# Shaping a nanobody against an RraB-domain protein

How does a binder grip a surface where small nonpolar side chains lie among charged groups and amides? It must cover the greasy parts without stranding the polar ones. That is the problem posed by this site of strands and loops on a regulator of ribonuclease activity B domain-containing protein from Pseudomonadota.

Target: MIKNFPNDDDGDVLKGLQEKGVDLNQPRKIEYYCYAENESVAFKIAAKIEDLGYQCDVFHDENASSIDKVYSVYCAQIMVPAYDDIIRTQSELNSALSNFNTKCDGWGTLVE

Starting nanobody: EVQLVESGGGLVQAGGSLRLSCVASGIGASVDYMAWYRQPPGNERDWVATITTRGIYYADSVKGRFTVSRDNAKNTLYLQMNSLEPEDTATYYCWDYWKEIWGQGTLVTVSS

Folding the sequences together gives this model.
Amino acid sequence: MIKNFPNDDDGDVLKGLQEKGVDLNQPRKIEYYCYAENESVAFKIAAKIEDLGYQCDVFHDENASSIDKVYSVYCAQIMVPAYDDIIRTQSELNSALSNFNTKCDGWGTLVE
Amino acid sequence: EVQLVESGGGLVQAGGSLRLSCVASGIGASVDYMAWYRQPPGNERDWVATITTRGIYYADSVKGRFTVSRDNAKNTLYLQMNSLEPEDTATYYCWDYWKEIWGQGTLVTVSS
Repeated sequence: MIKNFPNDDDGDVLKGLQEKGVDLNQPRKIEYYCYAENESVAFKIAAKIEDLGYQCDVFHDENASSIDKVYSVYCAQIMVPAYDDIIRTQSELNSALSNFNTKCDGWGTLVE
Repeated sequence: EVQLVESGGGLVQAGGSLRLSCVASGIGASVDYMAWYRQPPGNERDWVATITTRGIYYADSVKGRFTVSRDNAKNTLYLQMNSLEPEDTATYYCWDYWKEIWGQGTLVTVSS
């Protein structure tokens, strides 16, 4: 279903996907990401979020623009990318992340 | 390595029914997050339906006529196709969301 999207960061991503021809009614692999202070915390985050039914990968970027972006966790779920569901999912992730001094910093999906 | 093999395709008259199977085999095989696609002759591959652990989703063109199901004990995904129309003629493929692999396809021909 094609919709008008709110003028915020999440709406902008959805608008961009629609402009690229992505069918927003079709379930897709959606990746949500956050940063972790170190590798140990990153793996603890991954384990916590995997208990919620996501697939998570820990990423180490030796060339990160700042020290707080060296370790990241990408957590994937298969879902329809509807605006309200994206917002709800980020809220649920932030609740699960509350003890790790981090939050969901964004999301996306591979276009091809 | 996981492999997907479709079967059950054939020639059927319009208004008829056909049931396709997709067997997932190999270490780590599962059918929890799967999709059916189809490629009409001379056209691109189109999404047909998706099954996840949380829901089942259909393209508008097949809603009410096609039903997806699975048998986890056999690692098998099914597509029940009823009220077939000539426009349903295509090679049908299954796809695994997490492993990002395709089956070889099975041909369905619907005659007038």

Nothing here is measured: both the structures and the effects on binding come from computer prediction. Numbering is sequential along each chain, not an antibody scheme. Each step mutates the template, the best nanobody so far.

## Step 1

What do Thr50→Ile, Arg54→Gly, Tyr57→Arg and Glu100→Tyr do together? In CDR2, Thr50 rests on target Pro27, Arg54 grazes Gln77, and Tyr57 covers Pro27 and Val80. In CDR3, Glu100 forms a salt bridge with target Lys29.

Predicted affinity falls sharply, and no reliable pose emerges. Losing an aromatic ring and a charge pair could both matter.

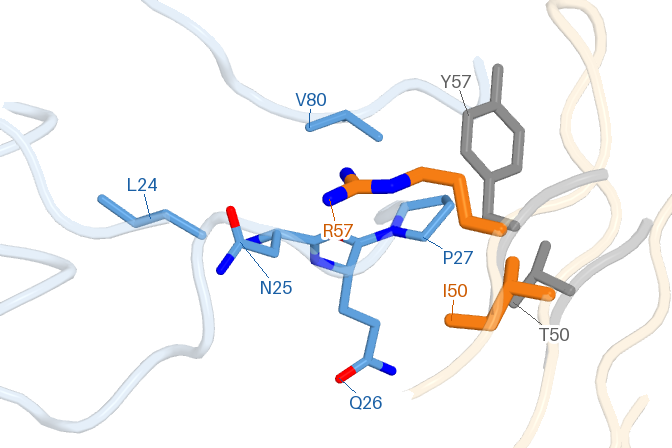
Tyr57→Arg and Thr50→Ile, overlaid on the template's pose near target Gln26, Pro27 and Val80, with old side chains gray, new ones orange and target residues blue. Here and below, any dashes link polar atoms that lie close in one sampled model; the text counts only contacts that most of the models share.

## Step 2

What follows from Trp98→Thr? This CDR3 tryptophan lies across target Lys29, Gln55, Ala76, Gln77 and Ile78.

The variant underperforms badly in silico and cannot be placed with confidence. Threonine is probably too small to span the strand surface that the indole covers.

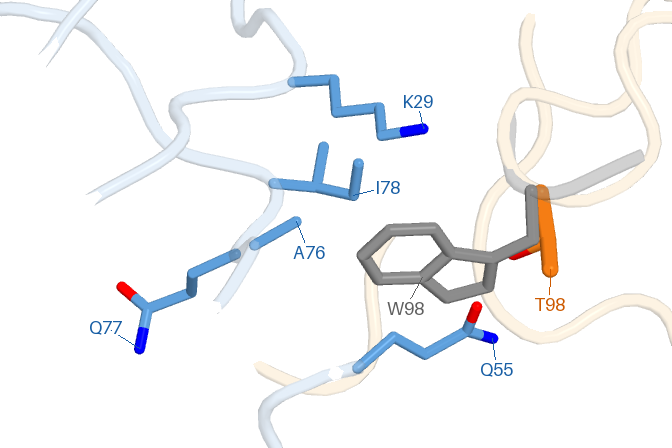
Trp98→Thr, overlaid on the template's pose by target Lys29, Gln55 and Ile78.

## Step 3

How does Tyr97→Arg fare? In CDR3, Tyr97 hydrogen-bonds to the backbone of target Pro27 and packs against Pro27 and Ile78.

The mutation is predicted to be strongly deleterious, leaving the pose uncertain. A flexible cation likely suits these nonpolar partners poorly, especially near target Arg28 and Lys29.

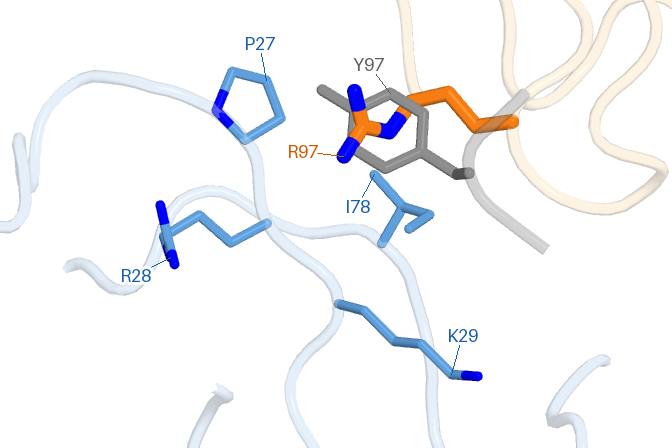
Tyr97→Arg with target Pro27, Arg28, Lys29 and Ile78.

## Step 4

What about Arg54→Gln, Tyr57→Phe, Tyr97→Ala and Glu100→Gly? Arg54 skims target Gln77, both tyrosines contact Pro27, and Glu100 pairs with Lys29.

The set is predicted to weaken binding greatly, and no clear complex forms. Stripping two CDR3 side chains is a plausible cause, though untested on its own.

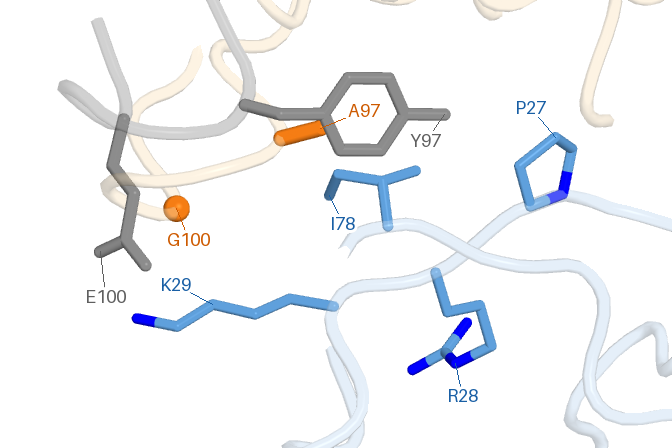
Tyr97→Ala and Glu100→Gly near target Pro27, Lys29 and Ile78.

## Step 5

What comes of Tyr33→Phe, Thr50→Leu, Arg54→Gln and Glu100→Leu? Tyr33, in CDR1, leans on target Ile78; the others meet Pro27, Gln77 and Lys29, respectively.

Predicted affinity drops steeply, with no dependable pose. Leucine may crowd position 50 and cannot form a salt bridge at 100, but these effects are entangled.

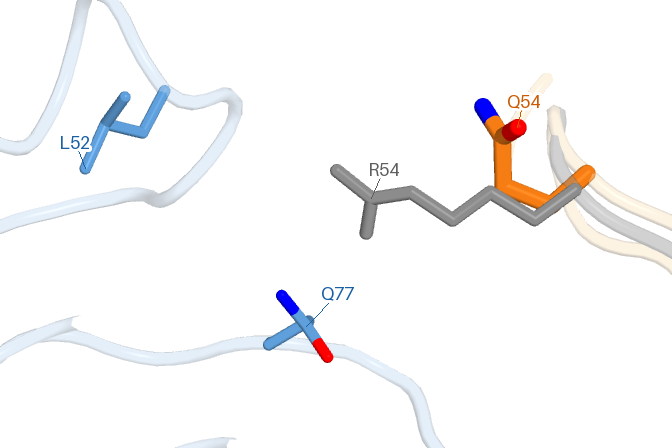
Arg54→Gln, overlaid on the template's pose near target Leu52 and Gln77.

## Step 6

What does Tyr97→Glu do? It puts an acid in place of the ring that contacts target Pro27 and Ile78.

This variant is predicted to bind more weakly, and its placement is unresolved. With both charges disfavored, the position probably depends on ring packing and perhaps the backbone hydrogen bond.

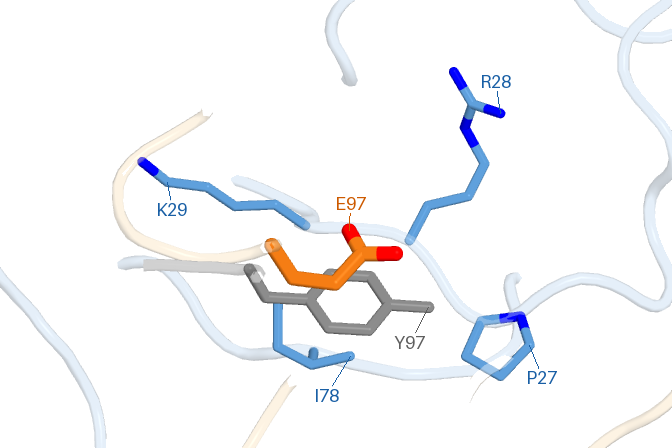
Tyr97→Glu with target Pro27, Arg28, Lys29 and Ile78.

## Step 7

How does Thr50→Ile behave alone? The threonine sits against target Pro27.

It is predicted to weaken binding severely, giving no trustworthy pose. Space here may be tight, or the hydroxyl may matter. This mutation could suffice to explain step 1.

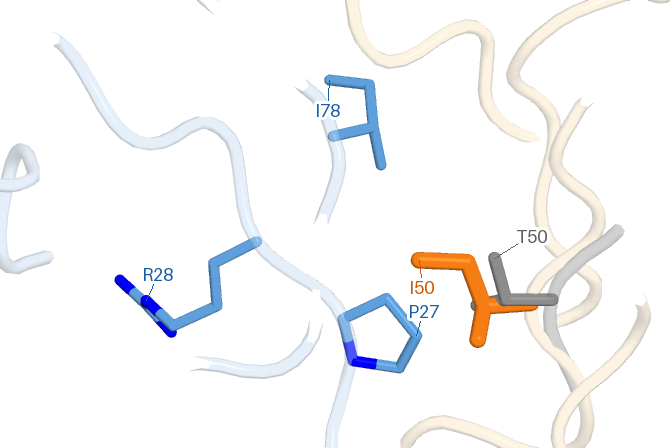
Thr50→Ile, overlaid on the template's pose by target Pro27, Arg28 and Ile78.

## Step 8

What happens with Gly28→Ser in CDR1, Thr52→Asn and Ile56→Glu in CDR2, and Lys99→Glu in CDR3? Only Thr52 has a steady target contact, with Ile78.

The combination underperforms by a wide margin in silico, and the pose is uncertain. Asparagine may be too polar for Ile78, but no single mutation can be blamed.

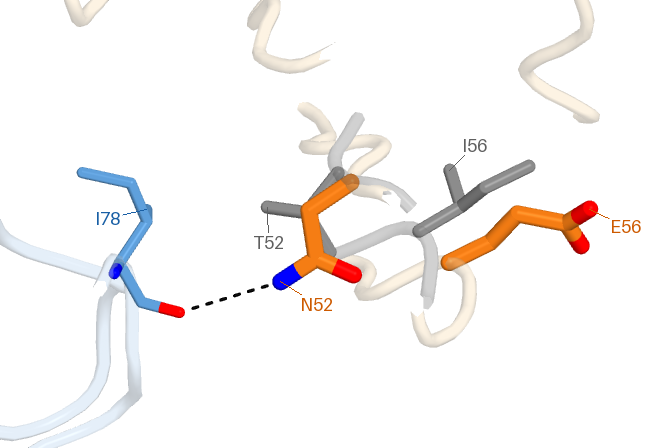
Thr52→Asn and Ile56→Glu, with target Ile78.

## Step 9

What is the effect of Tyr33→Leu? The CDR1 ring packs against target Ile78.

The mutation is predicted to be roughly neutral, so the template stays. Leucine only brushes Ile78, and binder Tyr97 loses its hydrogen bond to Pro27. Neither contact appears decisive here.

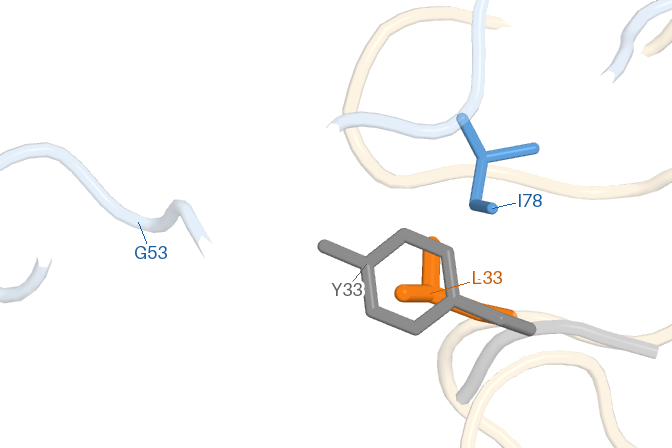
Tyr33→Leu near target Gly53 and Ile78.

## Step 10

What does Thr52→Trp bring? The small CDR2 threonine contacts target Ile78.

Predicted affinity falls heavily, and no convincing complex results. The indole is probably too bulky for this spot.

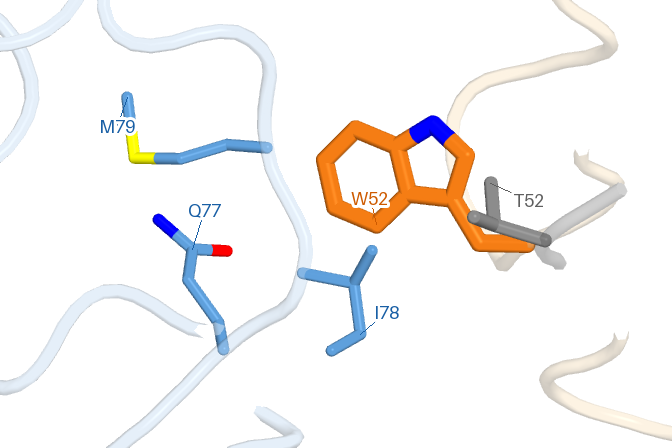
Thr52→Trp near target Gln77, Ile78 and Met79.

## Step 11

How do Tyr33→Leu, Tyr57→Gly, Tyr97→Leu and Trp98→Val fare together? These four aromatics cover much of the site, including target Pro27, Ile78 and Val80.

The variant is predicted to bind far more weakly, without a settled pose. Since Tyr33→Leu alone is tolerated, losing the other rings is the likelier cause.

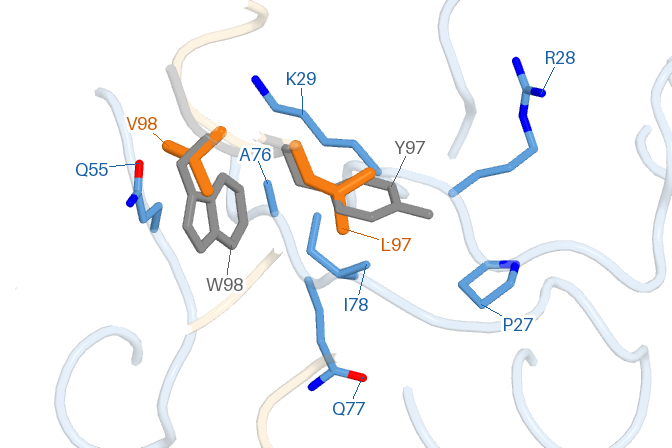
Trp98→Val and Tyr97→Leu, overlaid on the template's pose by target Pro27, Lys29 and Ile78.

## Step 12

What does Ile56→Glu do by itself? This CDR2 isoleucine has no lasting contact with the target.

The variant far outperforms the template in silico and replaces it. Glu56 makes no steady contact either, binder Thr52 now only grazes Ile78, and Tyr97 also reaches Arg28. The contacts do not explain so large a gain. The result does suggest that step 8 suffered from its other mutations.

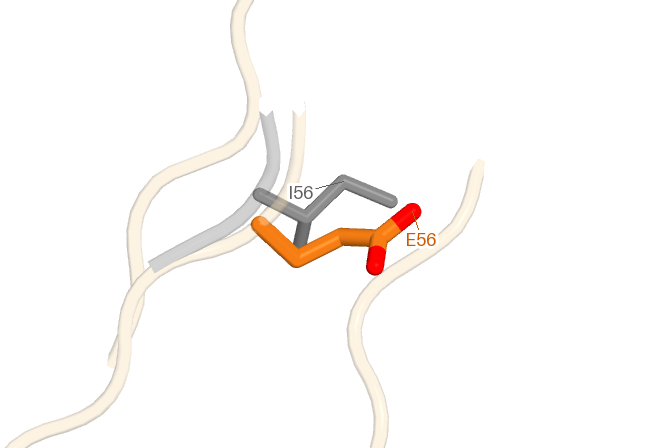
Ile56→Glu, with no target residue close enough to draw.

## Step 13

With Glu56 in place, what follows from Tyr33→Phe, Tyr57→Phe, Tyr97→Val and Trp98→Glu? Tyr33 meets target Ile78, Tyr57 covers Pro27 and Val80, and the CDR3 pair spans Pro27 to Lys29 and the neighboring strands.

The set is predicted to be highly deleterious, with no reliable placement. Removing both CDR3 rings probably outweighs removing two hydroxyls.

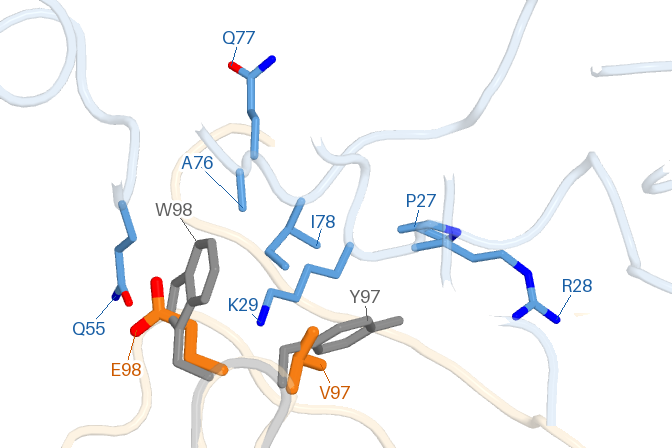
Trp98→Glu and Tyr97→Val, overlaid on the template's pose by target Pro27, Lys29 and Ile78.

## Step 14

What about Thr52→Ile, Thr53→Pro and Arg54→Gly in CDR2, plus Lys99→Thr in CDR3? Thr52 and Arg54 lightly touch target Ile78 and Gln77, respectively; the others have no steady partner.

Predicted affinity rises, and this variant becomes the template. Ile52 packs against both Pro27 and Ile78, while the other three make no lasting contact. A medium-sized nonpolar side chain may fit where tryptophan does not, although proline and glycine could also reshape the loop. The credit belongs to the group.

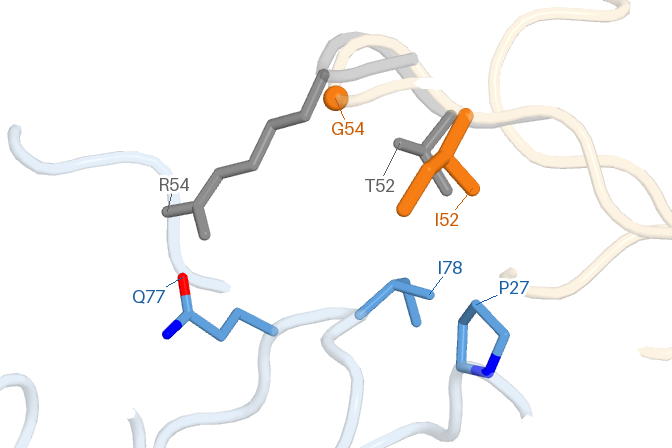
Thr52→Ile and Arg54→Gly near target Pro27, Gln77 and Ile78.

## Step 15

What results from Tyr33→Phe, Thr50→Tyr, Tyr57→Asn and Tyr97→Phe? Tyr33 contacts target Ile78, the other three converge on Pro27, and Tyr97 also meets Arg28 and Ile78.

The set is predicted to weaken binding greatly. Phe33, Tyr50 and Phe97 still pack, but Phe97 lacks the backbone hydrogen bond and the Arg28 contact. Asn57 disengages, and binder Glu100 loses its salt bridge. These losses probably add up.

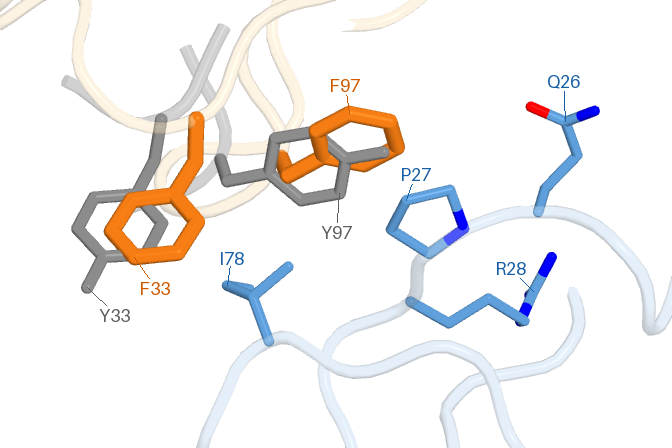
Tyr97→Phe and Tyr33→Phe near target Pro27, Arg28 and Ile78.

## Step 16

How do Thr50→Ile, Tyr57→Ser, Trp98→Ile and Glu100→Asp perform? Thr50 and Tyr57 contact target Pro27, Trp98 lies across the strands, and Glu100 pairs with Lys29.

Predicted affinity falls sharply, and no credible pose remains. That fits the single mutations at 50 and 98, and leaves the effect of the shorter acid unknown.

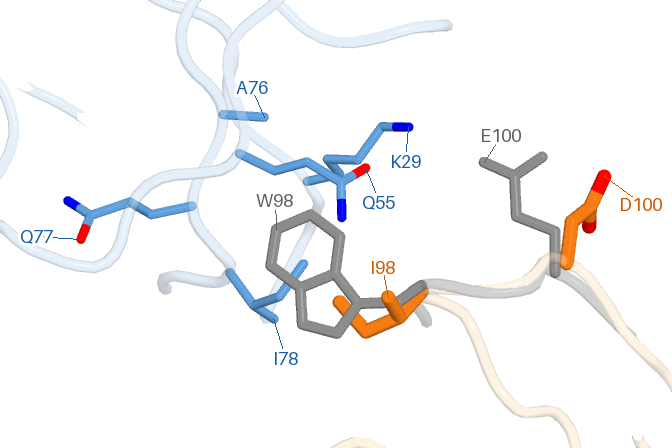
Trp98→Ile and Glu100→Asp, overlaid on the template's pose by target Lys29, Gln55 and Ile78.

## What this target wants

The best design comes from step 14 and carries Thr52→Ile, Thr53→Pro, Arg54→Gly, Ile56→Glu and Lys99→Thr. It is predicted to bind far more tightly than the starting nanobody, with a moderately confident interface.

Final nanobody: EVQLVESGGGLVQAGGSLRLSCVASGIGASVDYMAWYRQPPGNERDWVATIIPGGEYYADSVKGRFTVSRDNAKNTLYLQMNSLEPEDTATYYCWDYWTEIWGQGTLVTVSS

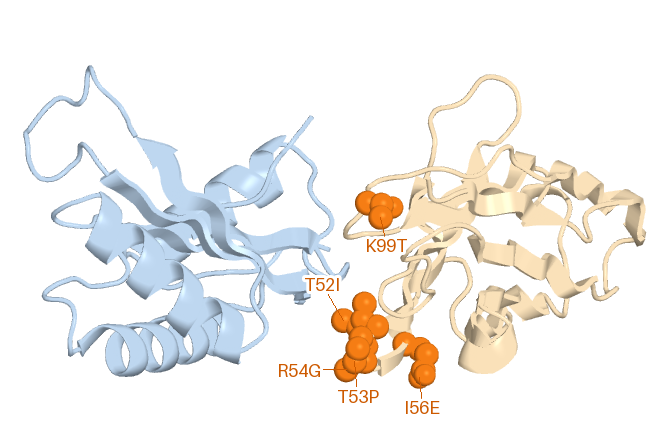
The final complex, with the target pale blue, the binder pale orange and mutated side chains as orange spheres.

The predictions favor covering target Pro27 and Ile78 with binder Tyr97, spanning the adjoining strands with Trp98, and keeping a small threonine at 50. Tyr57 over Pro27 and Val80, and Glu100 opposite Lys29, also look worth keeping, though neither is mutated alone. Framework Tyr37 hydrogen-bonds to target Gln26, and Trp47 packs against Gln26 and Pro27; both are untested. Position 33 tolerates leucine.

In CDR2, the predictions favor glutamate at 56, away from the target, and isoleucine at 52 alongside its companion mutations. They argue against charge at 97, a smaller residue at 98, larger residues at 50 and tryptophan at 52.